User: The target is a DUF6680 family protein from Bradyrhizobium.

Target sequence: MEGFREKNARRLTIFRTLMATRATNQSPAHVEALNAAPIDFYKDKQVMDAWEEYFMHLTSEPGNNPTWGPRRVDLFVKLLALIGAKVGYDFNVAQMNRIYFPNGRSRHR

Starting minibinder: MEDQEEFAKAMVKFARLGIKFLKRVQESGSNTPFAKLLGYAILKAFRENYEEGKGNEEFVRLLSELEDLYEELKKSN

This is the structural model for those sequences.
């Protein structure tokens, strides 16, 4: 039986791994962290809804859809912000976009 | 008790999304490393949490279906 601290440690690991693998979304680490989210966040409807949207998009075929990539990033950042809030990070979407683009670019520039 | 039922419902949704993807892979013949990784990771999560989920009949049924799909995916290699 797992305690509250152990669950929170796993949640934090999920957050950190998703951040670290933001550019390698089909890597083993990214997929394992993504698949762990239902295990540790199943009671959080906002996280689970965002997780489902990201999962469905990530597993879809890009085809010749020019918005597939930008949509993936939007869904990922939303999920990451919601997970981050649950583990003690108070980032909004704009702050998460800056983390996702660490070369100093803003959300539009 | 209630936590186990909520957990099982979340895992059922996860499994259905994974099964949909793996069936699409099977039908297209596009057996990618990503598809194998996803199948493995879902099965691992279900097997590690079987005791928490087994009271839900759909959980058990979907685990069986996932195992069948993953085994077919491995054989295509």
């Amino acid at each position: 039986m797992e305690g509250f601290r152990e669950k929170n440690a796993r949640r934090l690991t999920i957050f950190r791994t998703l951040m670290a693998t933001r550019a390698t979304n089909q890597s083993p680490a990214h997929v394992e962290a993504l698949n762990a989210a239902p295990i540790d966040f199943y009671k959080d409807k906002q996280v689970m809804d965002a997780w489902e949207e990201y999962f469905m998009h990530l597993t879809s075929e890009p085809g010749n859809n020019p918005t597939w990539g930008p949509r993936r990033v939007d869904l990922f950042v939303k999920l990451l912000a919601l997970i981050g809030a649950k583990v003690g990070y108070d980032f909004n979407v704009a702050q998460m976009n800056r983390i996702y683009f660490p070369n100093g670019r803003s959300r539009h520039r | 008790m209630e936590d186990q039922e909520e957990f099982a419902k979340a895992m059922v949704k996860f499994a259905r999304l994974g099964i949909k993807f793996l069936k699409r892979v099977q039908e297209s013949g596009s057996n990618t490393p990503f598809a194998k990784l996803l199948g493995y990771a879902i099965l691992k999560a279900f097997r590690e949490n079987y005791e928490e989920g087994k009271g839900n009949e759909e959980f058990v049924r979907l685990l069986s279906e996932l195992e069948d799909l993953y085994e077919e995916l491995k054989k295509s290699n």

Advisor: All structures and binding effects here are computational predictions, not experimental measurements.

User: Is D3Q+M11I+F34L in the binder a favourable change for binding?

Advisor: No, it is predicted to be very unfavourable, with no reliable bound structure. Gln3 lacks the charge that pairs Asp3 with target Lys43, and Leu34 removes a ring lying against target Gln26, Val31, Leu58 and Thr59. Either loss could matter. The starting design remains the reference.

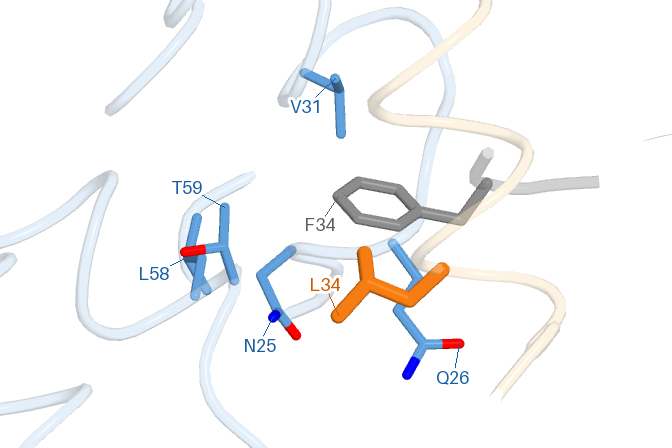
F34L beside target Gln26, Val31, Leu58 and Thr59, with the old side chain gray, the new one orange and target residues blue. The close-ups each come from a single predicted structure, whose polar contacts are dashed; the text follows the consensus of the predictions, so the two can differ.

User: Is binding worse or better with L17Y+F21L+L38R?

Advisor: Much worse, by prediction, and the binder's placement is uncertain. In the reference, Leu17 and Leu38 both touch target Phe55, while Phe21 meets target Thr59. A bulky tyrosine and a charged arginine may fit this largely nonpolar patch poorly.

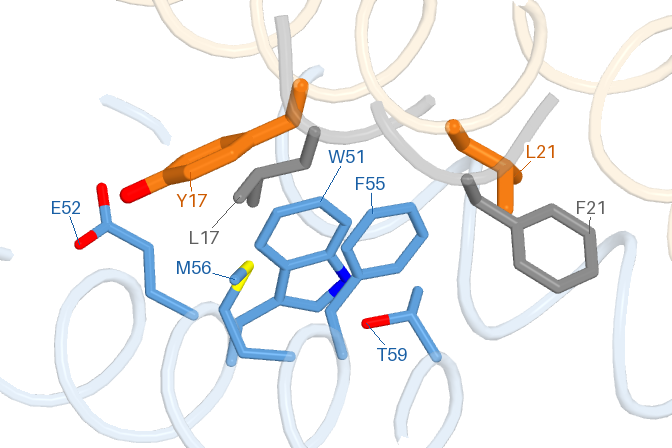
L17Y+F21L near target Trp51, Phe55, Met56 and Thr59.

User: Suppose A10W were present. Would the binder be poorer?

Advisor: Yes, it is predicted to be poorer. Trp10 keeps alanine's contact with target Tyr42 and reaches target Met48. The second helix gains contacts, but binder Lys13, Phe14 and Leu17 lose packing against target Glu52, Phe55 and Met56, respectively, suggesting that the large ring displaces the first helix.

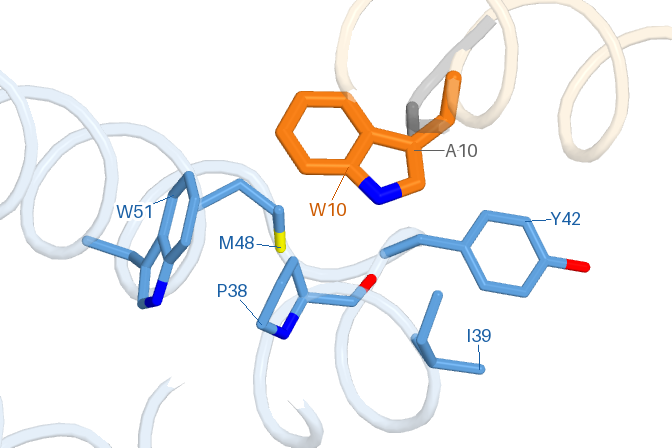
A10W beside target Tyr42 and Met48.

User: Does F7Y+A10S+F34M favour binding?

Advisor: No, modelled binding is far worse, and no dependable complex emerges. Tyr7 and Ser10 add hydroxyls where nonpolar side chains meet target Tyr42, and Met34 gives up an aromatic ring. Their effects cannot be separated.

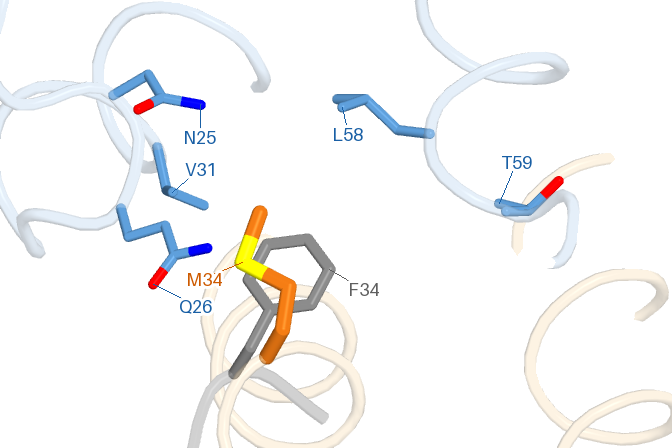
F34M among target Gln26, Val31, Leu58 and Thr59.

User: Is binding worse or better with A10I+L17F+F21Y?

Advisor: Predicted binding is much worse, with no trustworthy new contacts to inspect. All three side chains grow, so crowding against target Tyr42, Phe55 or Thr59 is a possible cause.

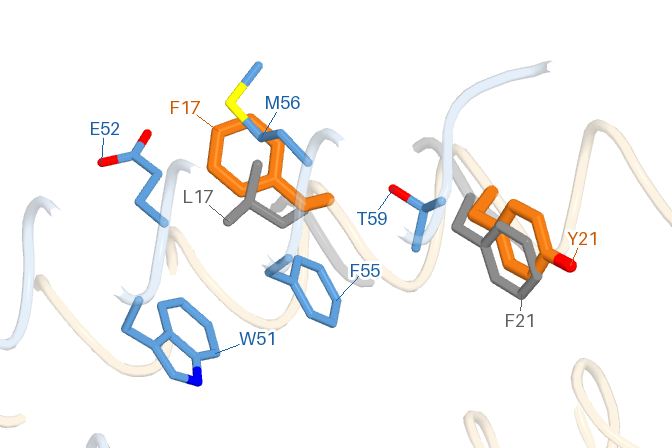
L17F+F21Y facing target Trp51, Phe55, Met56 and Thr59.

User: Would A41D make this a poorer binder?

Advisor: No, a better one in the predictions. Ala41, on the second helix, simply rests against target Asn35. Aspartate hydrogen-bonds to that amide and also contacts target Val31 and Glu32, which apparently outweighs having a like charge nearby. This variant becomes the reference.

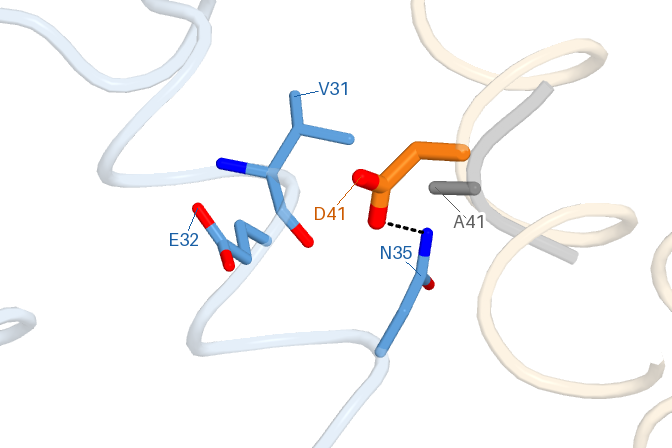
A41D with target Val31, Glu32 and Asn35.

User: Is K13R+F14L+S28T a favourable change?

Advisor: No, it is computed to be unfavourable. Arg13 keeps the salt bridge to target Glu52 and adds one to target Asp49. However, shrinking Phe14 to leucine loses target Asn35, and binder Leu37 and Asp41 lose target Pro28 and Glu32, respectively. Those losses may outweigh the new contacts.

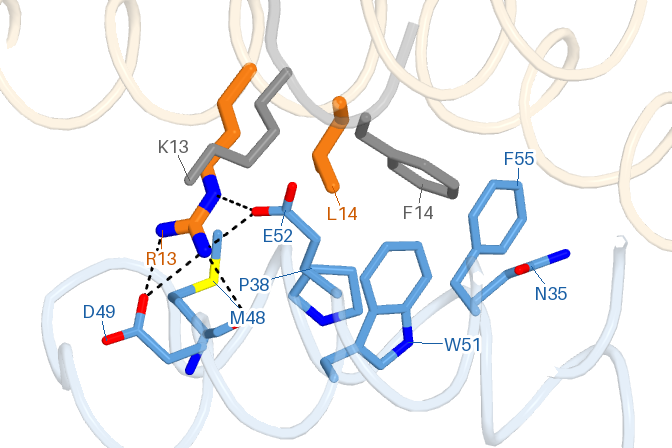
F14L+K13R near target Asn35, Asp49, Trp51 and Glu52.

User: Is binding worse or better with F14Y+L17G+L38F?

Advisor: Far worse, according to predictions that cannot place the binder reliably. Gly17 removes the side chain touching target Trp51, Glu52, Phe55 and Met56 and may loosen the first helix, though the two enlarged side chains could also contribute.

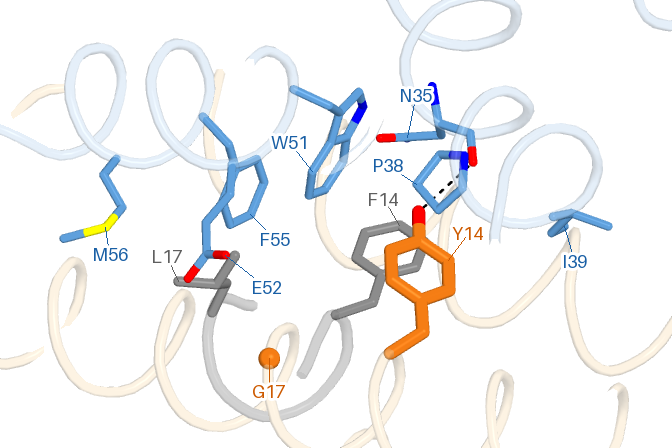
F14Y+L17G opposite target Asn35, Trp51, Phe55 and Met56.

User: Suppose the binder carried F14Y+K20R+D41R. Would it be poorer?

Advisor: Yes, poorer binding is expected. Tyr14 hydrogen-bonds to target Asn35, while Arg41 trades aspartate's bond to that residue for a salt bridge with target Glu32. Position 20 still only grazes target Met56. Lost packing at binder Met11, Lys13 and Leu17 may explain the decline.

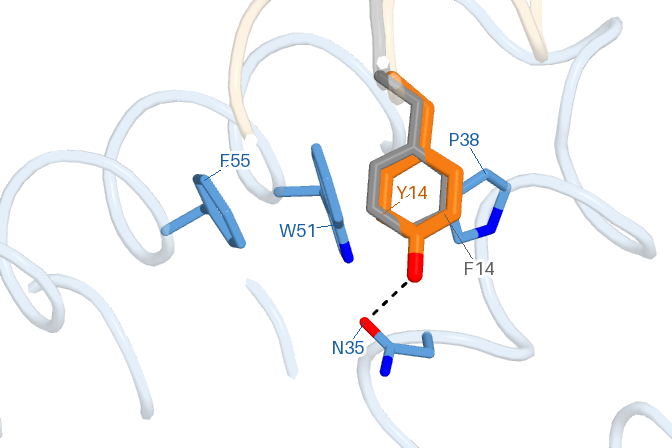
F14Y beside target Asn35, Pro38, Trp51 and Phe55.

User: Is E6R+D41E+I42V favourable for binding?

Advisor: No, the prediction is strongly unfavourable and leaves the binding arrangement unresolved. Arg6 reverses a charge beside target Tyr42, Glu41 may be too long to bond with target Asn35, and Val42 shortens a side chain touching target Phe55.

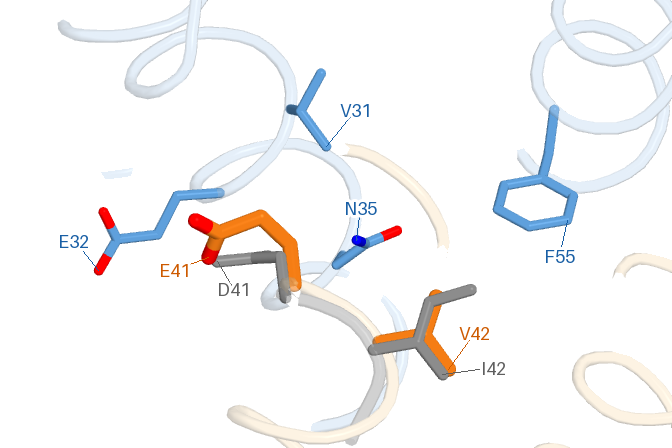
D41E+I42V near target Val31, Glu32, Asn35 and Phe55.

User: Does binding get worse or better with F21L+F34Y+I42E?

Advisor: Much worse in the modelling, which finds no convincing complex. Leu21 removes the ring against target Thr59, Tyr34 adds a hydroxyl near target Val31 and Leu58, and Glu42 brings charge toward target Phe55. Each could disturb nonpolar packing.

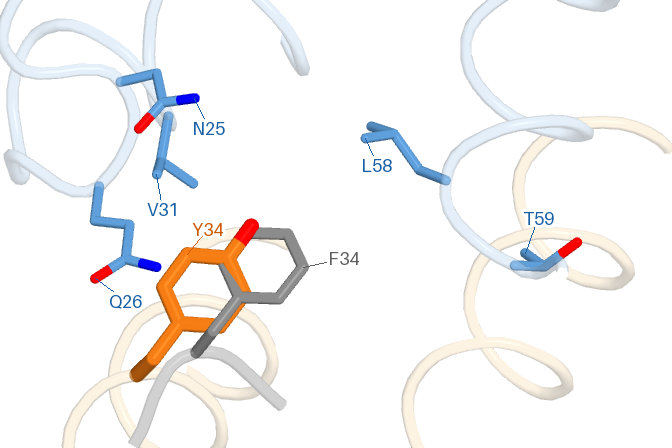
F34Y among target Gln26, Val31 and Leu58.

User: Would the binder be poorer with F14L+S30R+I42V?

Advisor: Yes, it is predicted to be much poorer. Arg30, in the loop, gains a salt bridge to target Glu61, but positions 14 and 42 lose packing against target Asn35 and Phe55, respectively, and binder Ala10 leaves target Tyr42. Trimming two hydrophobic side chains together may cost too much.

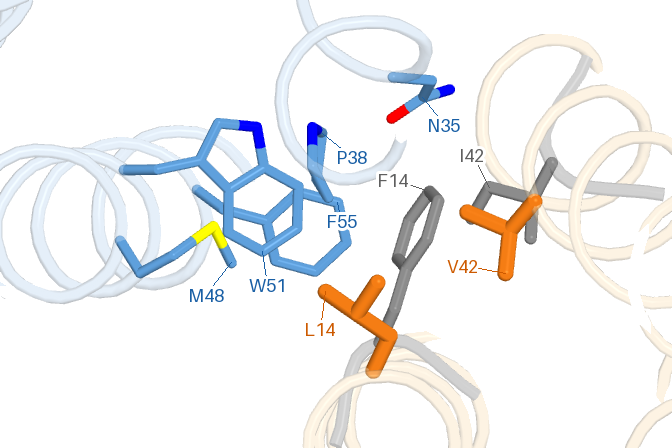
F14L+I42V with target Asn35, Pro38, Trp51 and Phe55.

User: Is E6Q+S30R+L38M a favourable change?

Advisor: Yes, it is predicted to be highly favourable. Arg30 forms a salt bridge with target Glu61, which serine only brushes. Flexible Met38 keeps leucine's contact with target Phe55 and also reaches target Val31. Gln6 stays against target Tyr42, now joined by binder Asp3. No single edit can be credited, and all three enter the reference.

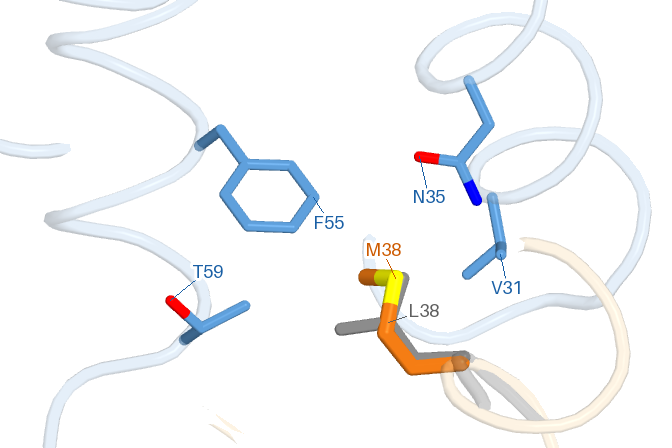
L38M beside target Val31 and Phe55.

User: Is binding worse or better with K20L+F21K+F34Q?

Advisor: Computed binding is far worse, and the new contacts are uncertain. Both phenylalanines touching target Thr59 become polar, probably sacrificing hydrophobic packing that Leu20, near target Met56, cannot replace.

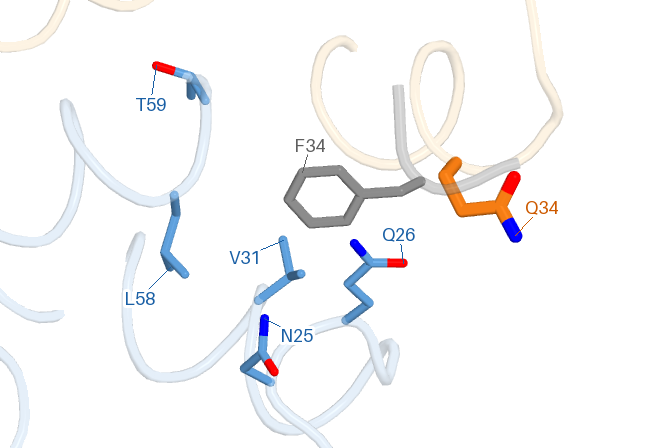
F34Q among target Gln26, Val31, Leu58 and Thr59.

User: Suppose F14L+L17N+S28T were present. Would the binder be poorer?

Advisor: No, it is predicted to be better, and this becomes the reference. Asn17 gives up leucine's contact with target Trp51 but hydrogen-bonds to target Glu52 while staying against target Phe55 and Met56. Leu14 retains target Asn35 and Trp51 but loses Pro38, and Thr28 hardly reaches target Glu61. F14L and S28T also occur together in a poorer variant, so Asn17 is a plausible contributor, although the reference differs between the two.

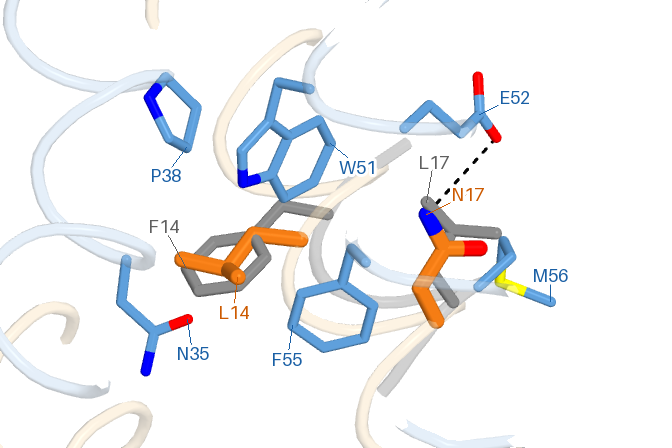
L17N+F14L facing target Asn35, Trp51, Glu52 and Phe55.

User: Does N17M+F21Y+I42V favour binding?

Advisor: No, the prediction is unfavourable. Met17 regains target Trp51 but loses the hydrogen bond to target Glu52. Tyr21 still meets target Thr59, and position 42 remains marginal, so the lost bond is a possible cause.

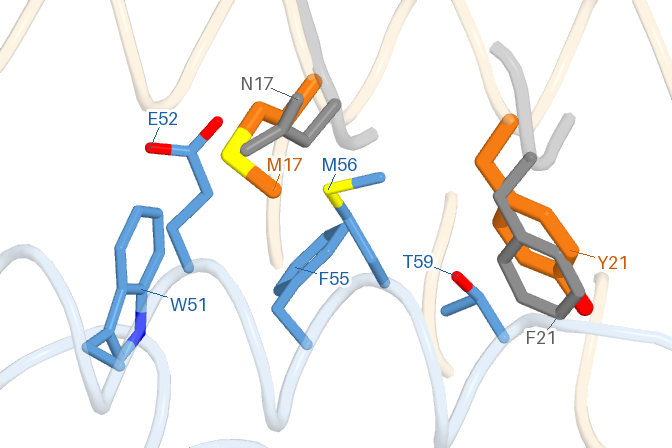
N17M+F21Y near target Trp51, Glu52 and Thr59.

User: Is binding worse or better with K13R+N17D+N49I?

Advisor: It is expected to be much worse. Asp17 replaces a hydrogen-bond donor with a negative charge close to target Glu52, and binder Leu14 loses target Asn35. Repulsion plausibly outweighs Arg13's extra salt bridge to target Asp49 and Ile49's packing against target Ile39.

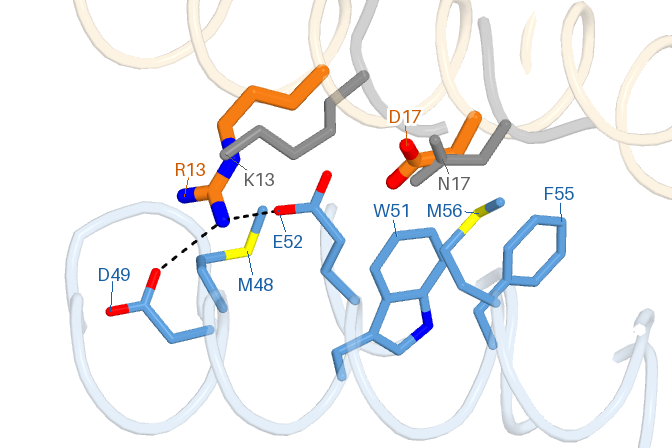
N17D+K13R beside target Asp49, Glu52, Phe55 and Met56.

User: Which design is best overall?

Advisor: The one carrying E6Q+F14L+L17N+S28T+S30R+L38M+A41D, which has a confidently modelled interface and far better predicted binding than the start.

Final sequence: MEDQEQFAKAMVKLARNGIKFLKRVQETGRNTPFAKLMGYDILKAFRENYEEGKGNEEFVRLLSELEDLYEELKKSN

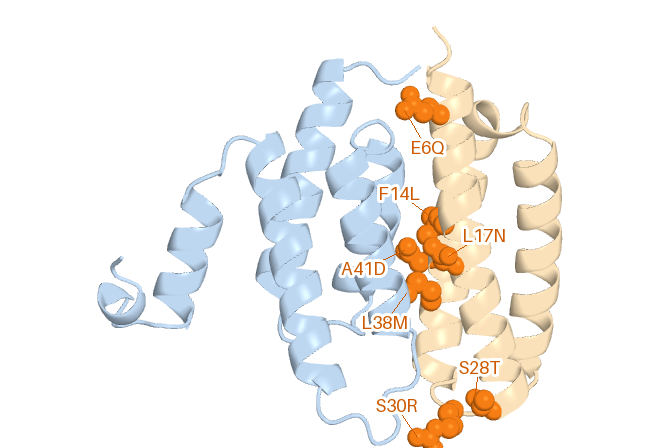
The final complex, with the target pale blue, the binder pale orange and side chains that differ from the start as orange spheres.

User: What does this target want from a binder?

Advisor: The predictions favour nonpolar packing from two helices, supported by well-placed polar groups. On the first helix, Phe7 and a small Ala10 cover target Tyr42, Leu14 meets target Trp51, and Phe21 meets target Thr59. On the second, Phe34, Leu37 and Met38 gather around target Val31, with Met38 also touching target Phe55.

The favoured polar partners are a neutral amide at binder position 17 for target Glu52 and a short aspartate at 41 for target Asn35. Salt bridges join binder Asp3 to target Lys43, Lys13 to target Glu52, Lys44 to target Glu32, and Arg24 and Arg30 to target Glu61.

The predictions disfavour bulk at binder position 10, replacing Phe21 or Phe34, glycine, aspartate or aromatic rings at 17, charge at 38, and valine or glutamate at 42. Only A10W and A41D appear alone, so the other preferences are inferences from combined edits and modelled contacts.